The target is a DUF2255 family protein from unclassified Chloroflexota.

Target sequence: MSFPPATLALLDRTAEVDIETRSAKGAAHRVPIWVVVDGEDVFVRTYRGDKSRWYRELRAAPGALVAGSKRIGVRAVPATDRESIRRTSDAYRAKYAKSGSLNSMLRQAVLDTTLRLEPA

Starting nanobody, numbered sequentially along the chain: DVQLVESGGGLVQPGGSLRLSCAASGFTDDDYTMGWFRQAPGKEREFIGAIFLFSNEAFYAVSEWGRFTISRDNSKNTLYLQMNSLRPEDTAVYYCAATDGPSYDSASDYQYWGQGTLVTVSS

The predicted pose of the binder on its target:
């Protein structure tokens, strides 16, 4: 199942999208992240690595993306195959070419935190 | 509640050194990046460098010269900026800042700021 085209377009044009997640105890968290779109697929990664709270919480339970006024339910699927990692890295390079923070997102140490997001 | 308080600013002669401190509190985990910025009179805030709390790795602005070093004392929850070989051009208000977001090299990336500490480099 894929996201509607309008949702893909919104995510693609939004520089920083909030991710909402919850802890095991139910506390809600909302932080901005970088979301990229390649074709019909939506990918995310964390430069903080596998210790990142939003990454761990999203791996454990569905969350939501918030872009503008839209709240989009999502679930995470690990995307650690070579092609998904490459597609994600290429999409980050294209979308965030002018950011000094880009290189932290491309480091070998964080590539295995690549997730594909699906409608939840 | 994240709170940041800078200290250690003052008057120093050219060629001198100064160590700035940023006392941080309110972090609930290591999922933050802390940064140092400065703002000279009439200028935009300029990124100096950042440190990742989760790894203690430091990253510096492209124009970094090695005169400034960022470090952290985990036991005291304190961020430092060591500034050596100071010049009149380093005169500015220095700010520490924190972000939980995806980027860290621009002032707009940071949600939490201290009030700043003035460094004046002058004879």
């Amino acid at each position: 199942m894929s996201f509607p085209p309008a949702t893909l377009a919104l995510l693609d044009r939004t520089a920083e999208v909030d991710i909402e997640t919850r802890s095991a105890k139910g506390a809600a968290h909302r932080v901005p992240i970088w979301v990229v779109v390649d074709g019909e697929d939506v990918f995310v990664r964390t430069y903080r690595g596998d210790k990142s709270r939003w990454y761990r919480e999203l791996r454990a339970a569905p969350g939501a993306l918030v872009a503008g006024s839209k709240r989009i339910g999502v679930r995470a699927v690990p995307a650690t195959d070579r092609e998904s990692i490459r597609r994600t890295s290429d999409a980050y390079r294209a979308k965030y070419a002018k950011s000094g923070s880009l290189n932290s997102m491309l480091r070998q140490a964080v590539l295995d935190t690549t997730l594909r997001l699906e409608p939840a | 509640d994240v709170q940041l308080v800078e200290s250690g600013g003052g008057l120093v002669q050219p060629g001198g050194s100064l160590r700035l401190s940023c006392a941080a509190s309110g972090f609930t985990d290591d999922d933050y990046t802390m940064g140092w910025f400065r703002q000279a009179p009439g200028k935009e805030r300029e990124f100096i460098g950042a440190i990742f709390l989760f790894s203690n790795e430091a990253f510096y602005a492209v124009s970094e010269w090695g005169r400034f070093t960022i470090s952290r004392d985990n036991s005291k929850n304190t961020l430092y900026l060591q500034m050596n070989s100071l010049r009149p051009e380093d005169t500015a208000v220095y700010y520490c800042a924190a972000t939980d977001g995806p980027s860290y090299d621009s002032a707009s990336d940071y949600q939490y700021w201290g009030q700043g500490t003035l460094v004046t480099v002058s004879s």

All structures and binding changes here are computational predictions, and none has been confirmed by measurement.

Q: Which direction does predicted affinity move with the binder mutation D105T?

A: Downward. In the binder's CDR3 loop, D105 hydrogen-bonds to target S101 and the backbone of target G100. Threonine still rests against G100 but makes neither bond, which probably explains the drop. The starting design remains the running best.

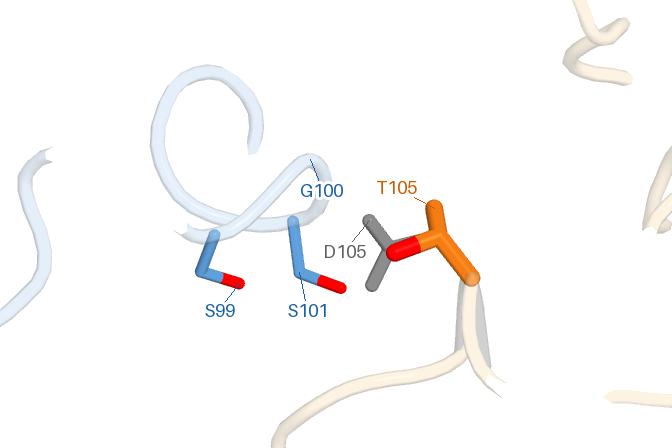
Binder mutation D105T beside target S99, G100 and S101, with the old side chain in gray, the new one in orange and target residues in blue. In every panel, a dashed line is a polar contact in that particular model; the text counts only contacts that most of the models share.

Q: Is a variant with F59L and D105P predicted to hold onto the target as well as before?

A: No, it is expected to hold on far less well, and no reliable complex emerges. Binder F59, in CDR2, only grazes target S104 and R107. Proline at binder position 105 would remove the aspartate's hydrogen bonds and constrain the backbone, but this trial cannot separate the two mutations.

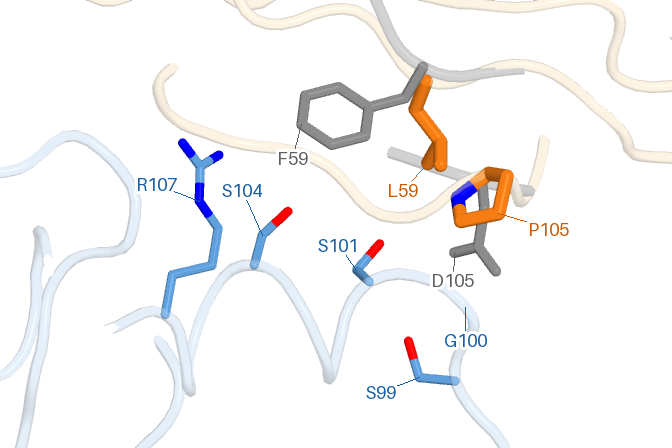
D105P and F59L laid onto the earlier design's pose, near target G100, S101, S104 and R107.

Q: Gain, loss or no change in predicted binding from T33I?

A: Loss, and a large one. Binder T33, in CDR1, hydrogen-bonds to target Y47. Isoleucine is bulkier and has no hydroxyl, and the variant finds no convincing placement on the target. This spot seems to suit a small polar side chain.

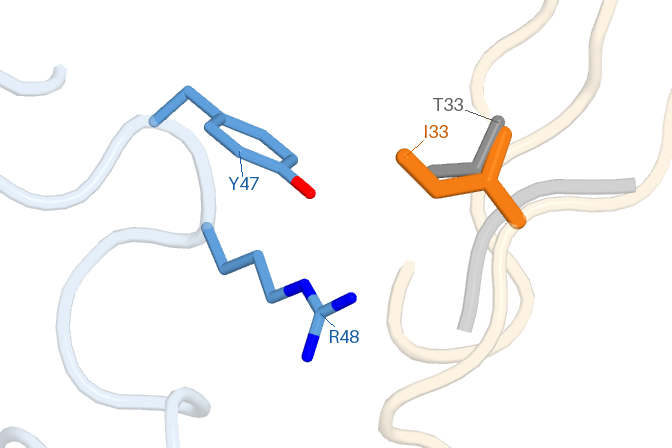
T33I beside target Y47 and R48.

Q: How would modelled binding shift if the binder took on Y32S and S103V?

A: It would likely weaken sharply, with no dependable binding pose left. Binder Y32 only brushes target R48, while S103 in CDR3 hydrogen-bonds to target E16 and lies against W34. Valine cannot make that side-chain bond, and losing the tyrosine ring might unsettle CDR1. Either or both could be responsible.

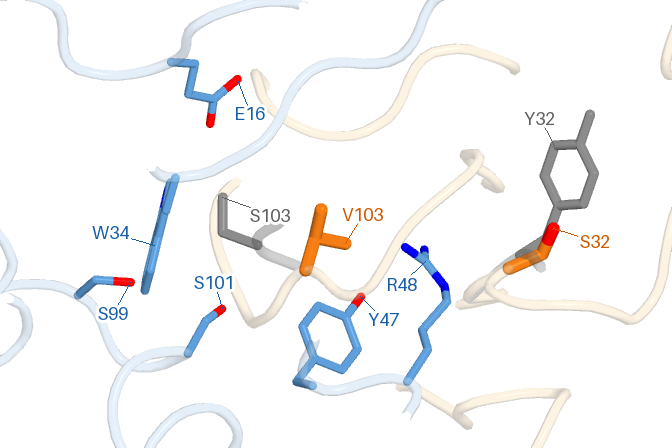
S103V and Y32S laid onto the earlier design's pose, near target E16, W34, Y47 and R48.

Q: Would you rate Y104V as positive, negative or null for predicted affinity?

A: Strongly negative, most likely. Binder Y104 lies against target Y47, S101 and S104, hydrogen-bonding to S104 and, through its own backbone, to S101. With valine, the binder has no clear placement. A short, branched side chain probably cannot cover the surface that the ring does.

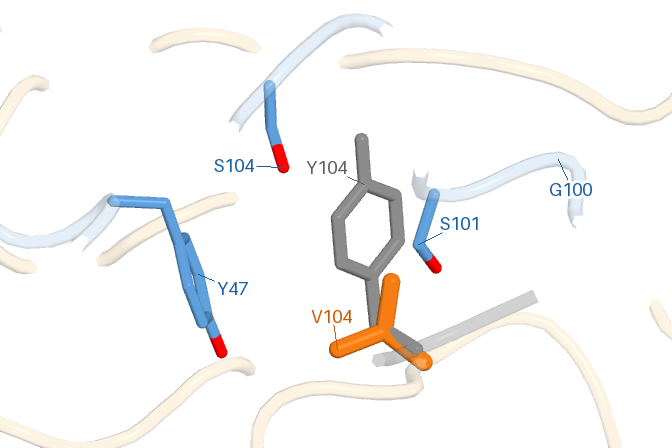
Y104V among target Y47, G100, S101 and S104.

Q: Which direction does computed affinity move with F54N?

A: Upward. In CDR2, phenylalanine and asparagine both lean on target R48, and elsewhere binder D31 loses its salt bridge to that arginine. The contacts do not explain the gain, though a smaller, polar side chain may sit more comfortably beside this charged patch. F54N enters the running best.

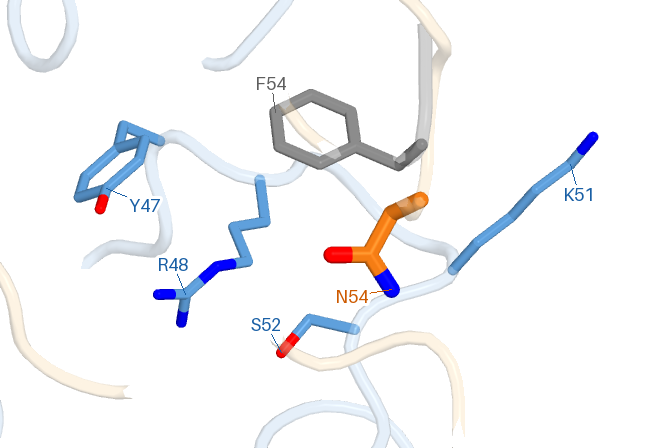
F54N near target Y47, R48, K51 and S52.

Q: With D100N added, is the binder predicted to hold on as well as before?

A: Yes, and it is expected to do even better. Binder D100, in CDR3, touches target V31 and uses its backbone to hydrogen-bond to R48, whereas asparagine only skims that area. Elsewhere, binder D31 gains packing and a hydrogen bond with target H29, and the backbone of binder P102 bonds to target Y47, while binder T33 loses its bond to Y47.

The benefit may come from this resettling of the loops. The running best now carries F54N and D100N.

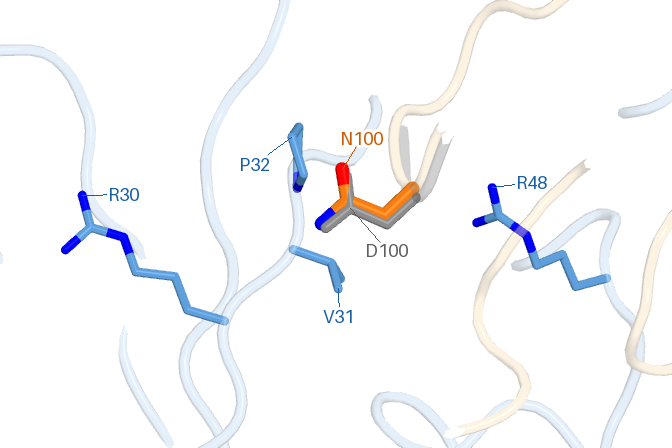
D100N near target R30, V31, P32 and R48.

Q: Gain, loss or no change in predicted binding from D105T on this new background?

A: No change to speak of. Threonine again gives up the hydrogen bonds to target G100 and S101, but this time the backbone of binder N100 gains one to target R48, which may compensate. The running best keeps D105.

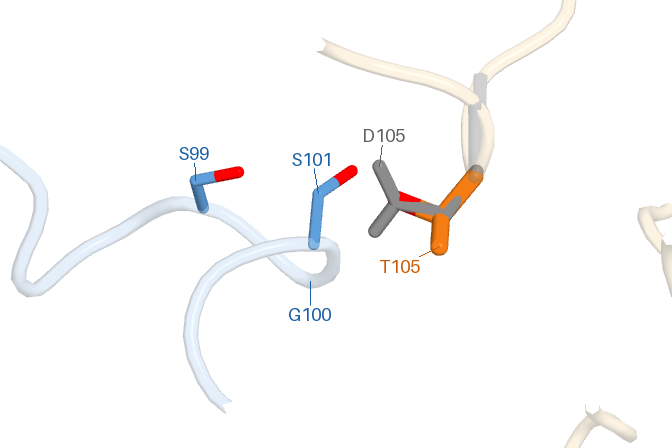
D105T beside target S99, G100 and S101.

Q: How would predicted binding shift if the binder took on P102I?

A: It would likely weaken a great deal. Binder P102, in CDR3, nestles against target E16, P32, I33 and W34. Isoleucine keeps most of these neighbours and the backbone bond to target Y47, but trades packing on P32 for packing on Y47. Binder D31 also loses a hydrogen bond to target S52.

With some contacts gained at target R48 too, the size of the loss is hard to read from contacts alone. Proline's rigid ring may hold the loop in a shape that fits the target's strand.

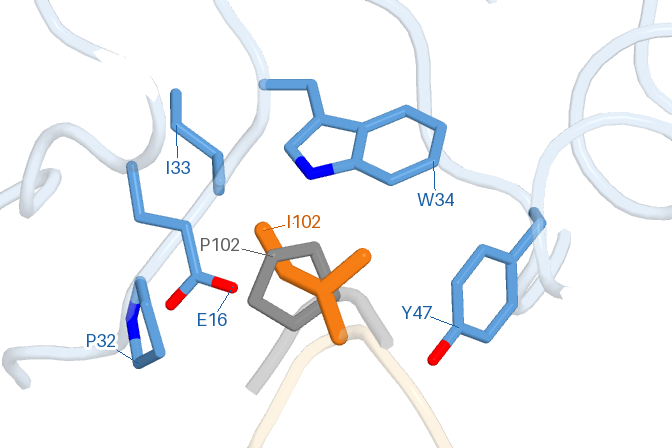
P102I among target E16, P32, I33, W34 and Y47.

Q: Does N54D rate as positive, negative or null for computed affinity?

A: Negative, most likely, and by a wide margin. Binder N54 rests on target R48. Aspartate touches both R48 and K51 but forms a salt bridge with neither, and hydrogen bonds around target Y47 and R48 rearrange. It may pay the cost of shedding water without a well-placed partner, so nearby positive charge is no guarantee that an acid will help.

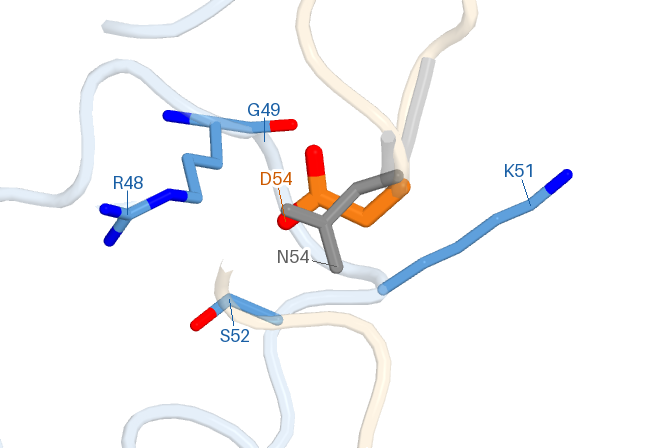
N54D near target R48, G49, K51 and S52.

Q: Which direction does predicted affinity move with E57Y and Y104F together?

A: Upward. In CDR2, binder position 57 exchanges a salt bridge with target R107 for tyrosine packing against it, and aromatic rings often pair well with arginine's flat, charged end. Binder F104 loses the hydrogen bond to target S104 but retains the ring's packing and the backbone bond to S101.

Elsewhere, binder T33 and N100 regain bonds to target Y47 and R48, respectively, while binder F59 leaves R107 and P102 loses its bond to Y47. Neither mutation can take sole credit, and both join F54N and D100N in the running best.

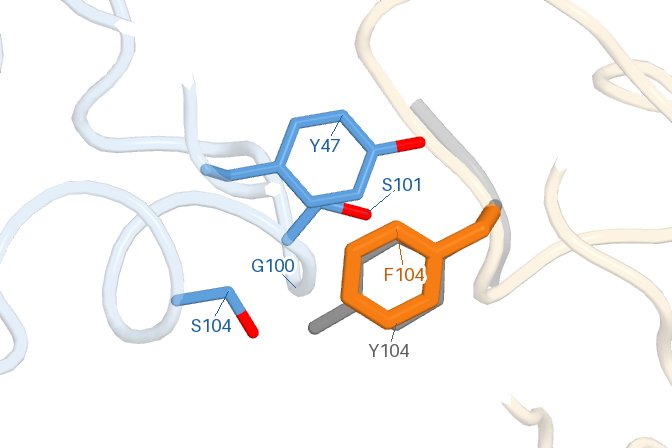
Y104F among target Y47, G100, S101 and S104.

Q: Is a variant with D31L and T99Y expected to hold onto the target as well as before?

A: No, its predicted hold is far weaker. Binder D31, in CDR1, hydrogen-bonds to target H29 and S52 and to the backbone of R53 and W54, while binder T99 in CDR3 hardly reaches target R48. The variant adopts a different pose in which neither new residue keeps a steady contact. Leucine's inability to make those bonds is a plausible cause, though the bulky tyrosine could also contribute.

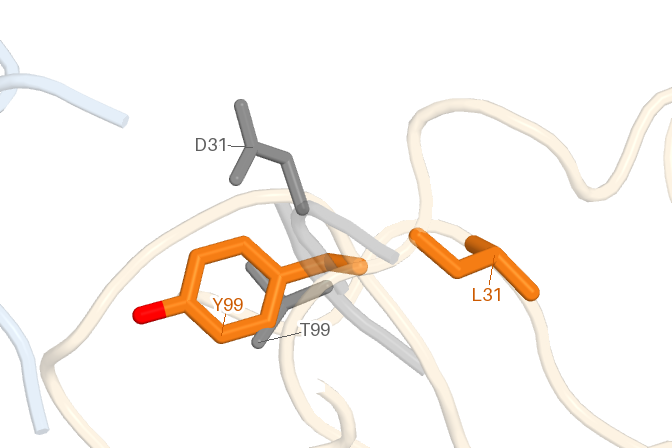
D31L and T99Y with the old binder laid onto the new pose, where no target residue is close enough to be drawn.

Q: Gain, loss or no change in modelled binding from N54F and Y57E?

A: A large loss. Both mutations restore starting residues in CDR2. Binder N54 touches target R48 and K51, whereas phenylalanine touches only K51. Binder E57 recovers its salt bridge to target R107, and binder D31 shifts away from target H29 toward R48 and S52. The result supports N54 and Y57 as a pair without showing each one's share.

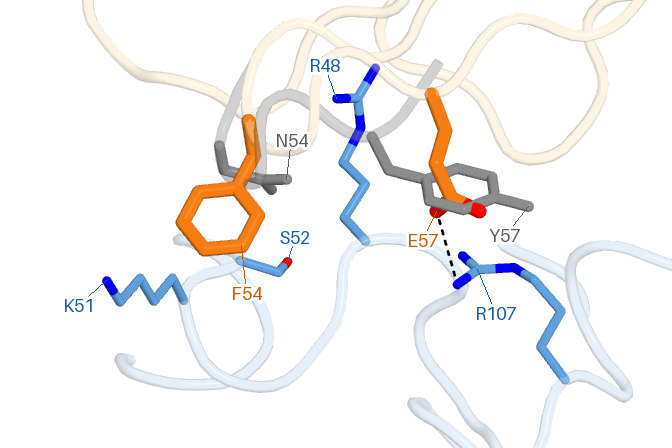
N54F and Y57E near target R48, K51, S52 and R107.

Q: How would predicted binding shift if the running best now took on D105T?

A: It would probably not shift. Threonine stays against target G100 and drops the hydrogen bonds to G100 and S101, with no new contact to make up for them. Perhaps those bonds matter less now that other parts of the interface have changed. D105 stays.

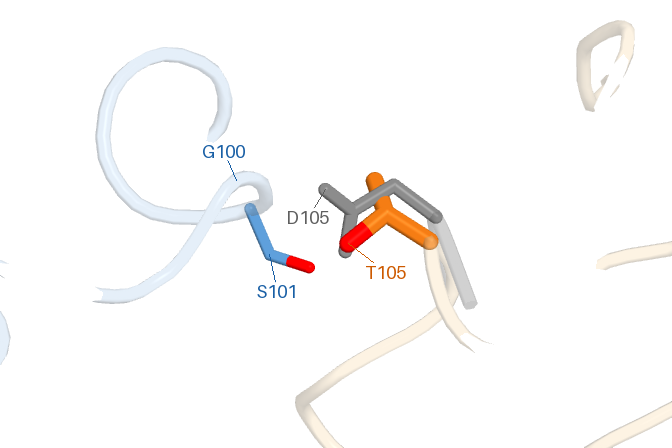
D105T beside target G100 and S101.

Q: Would you rate N100D with D105R as positive, negative or null for predicted affinity?

A: Very negative, most likely, and no trustworthy pose is found. In the running best, the backbone of binder N100 bonds to target R48, and binder D105 bonds to target G100 and S101. One mutation undoes an earlier gain and the other replaces a short acid with a long, positive side chain, so both are suspects.

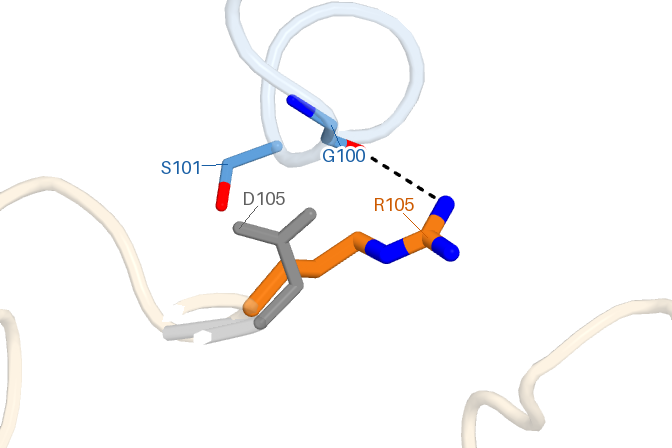
D105R beside target G100 and S101.

Q: Which direction does computed affinity move with G101R?

A: Nowhere; it stays about where it is. Arginine at this CDR3 position preserves glycine's backbone hydrogen bonds to target Y47 and R48 and adds a salt bridge to target E16. Binder P102 also gains a backbone bond to Y47. However, binder D29 loses its salt bridge to target R53, and binder T33 its bond to Y47. The changes may cancel out, and the running best keeps glycine.

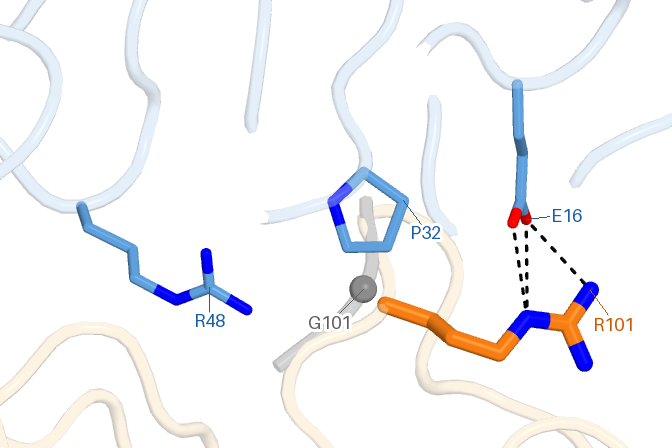
G101R near target E16, P32 and R48.

Q: With D105R alone, is the binder predicted to hold on as well as before?

A: No, it is expected to hold on far less well, with no credible bound arrangement. Arginine is therefore disruptive here even without N100D. Where aspartate bonds to target G100 and S101, it may be too long or carry an unsuitable charge.

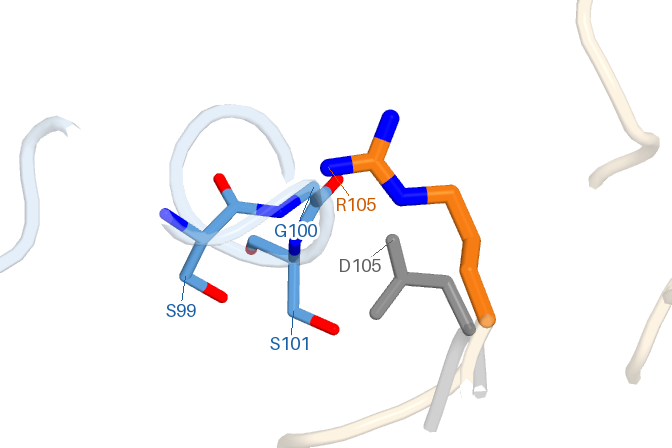
D105R laid onto the earlier design's pose, beside target S99, G100 and S101.

The overall best design carries F54N, E57Y, D100N and Y104F. It is predicted to bind far better than the starting nanobody, with a confidently modelled interface.

Final sequence: DVQLVESGGGLVQPGGSLRLSCAASGFTDDDYTMGWFRQAPGKEREFIGAIFLNSNYAFYAVSEWGRFTISRDNSKNTLYLQMNSLRPEDTAVYYCAATNGPSFDSASDYQYWGQGTLVTVSS

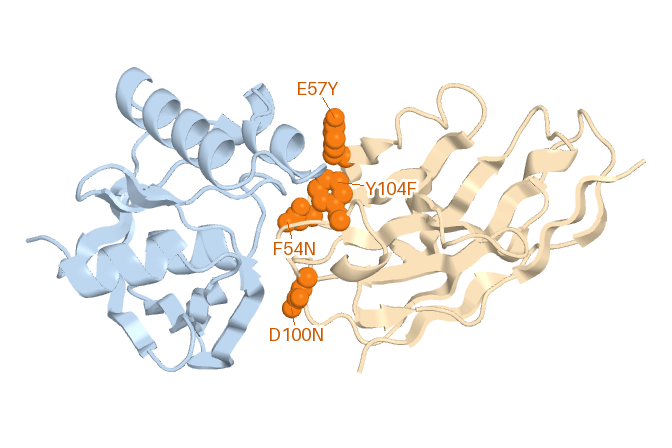
The whole final complex, with the target in pale blue, the binder in pale orange and the side chains that differ from the start as orange spheres.

Against this target, the predictions favor a CDR3 that bonds to target Y47 and R48 through its backbone and packs closely on either side. That means proline at binder position 102, against target P32, I33 and W34, and an aromatic ring at binder position 104, whose hydroxyl appears dispensable. Neutral asparagine is preferred to aspartate at binder position 100. Aspartate suits position 105, with threonine tolerated only in the improved designs.

In CDR1, they favor keeping the polar residues: D29 paired with target R53, D31 bonded to target H29 and the stretch from S52 to W54, and T33 bonded to target Y47 and R48. In CDR2, they favor a small, neutral, polar residue at 54 together with tyrosine at 57 against target R107. Binder F52 also lies against target Y47 and R48, though no trial tests it.

The binder substitutions that the predictions argue against are isoleucine at 33 or 102, aspartate at 54, valine at 104 and arginine at 105. Replacing the polar D31 or S103 with a hydrophobic residue also looks risky, although each is tested only alongside another mutation. An added salt bridge is not enough to improve predicted binding in these trials, where other contacts give way as it forms.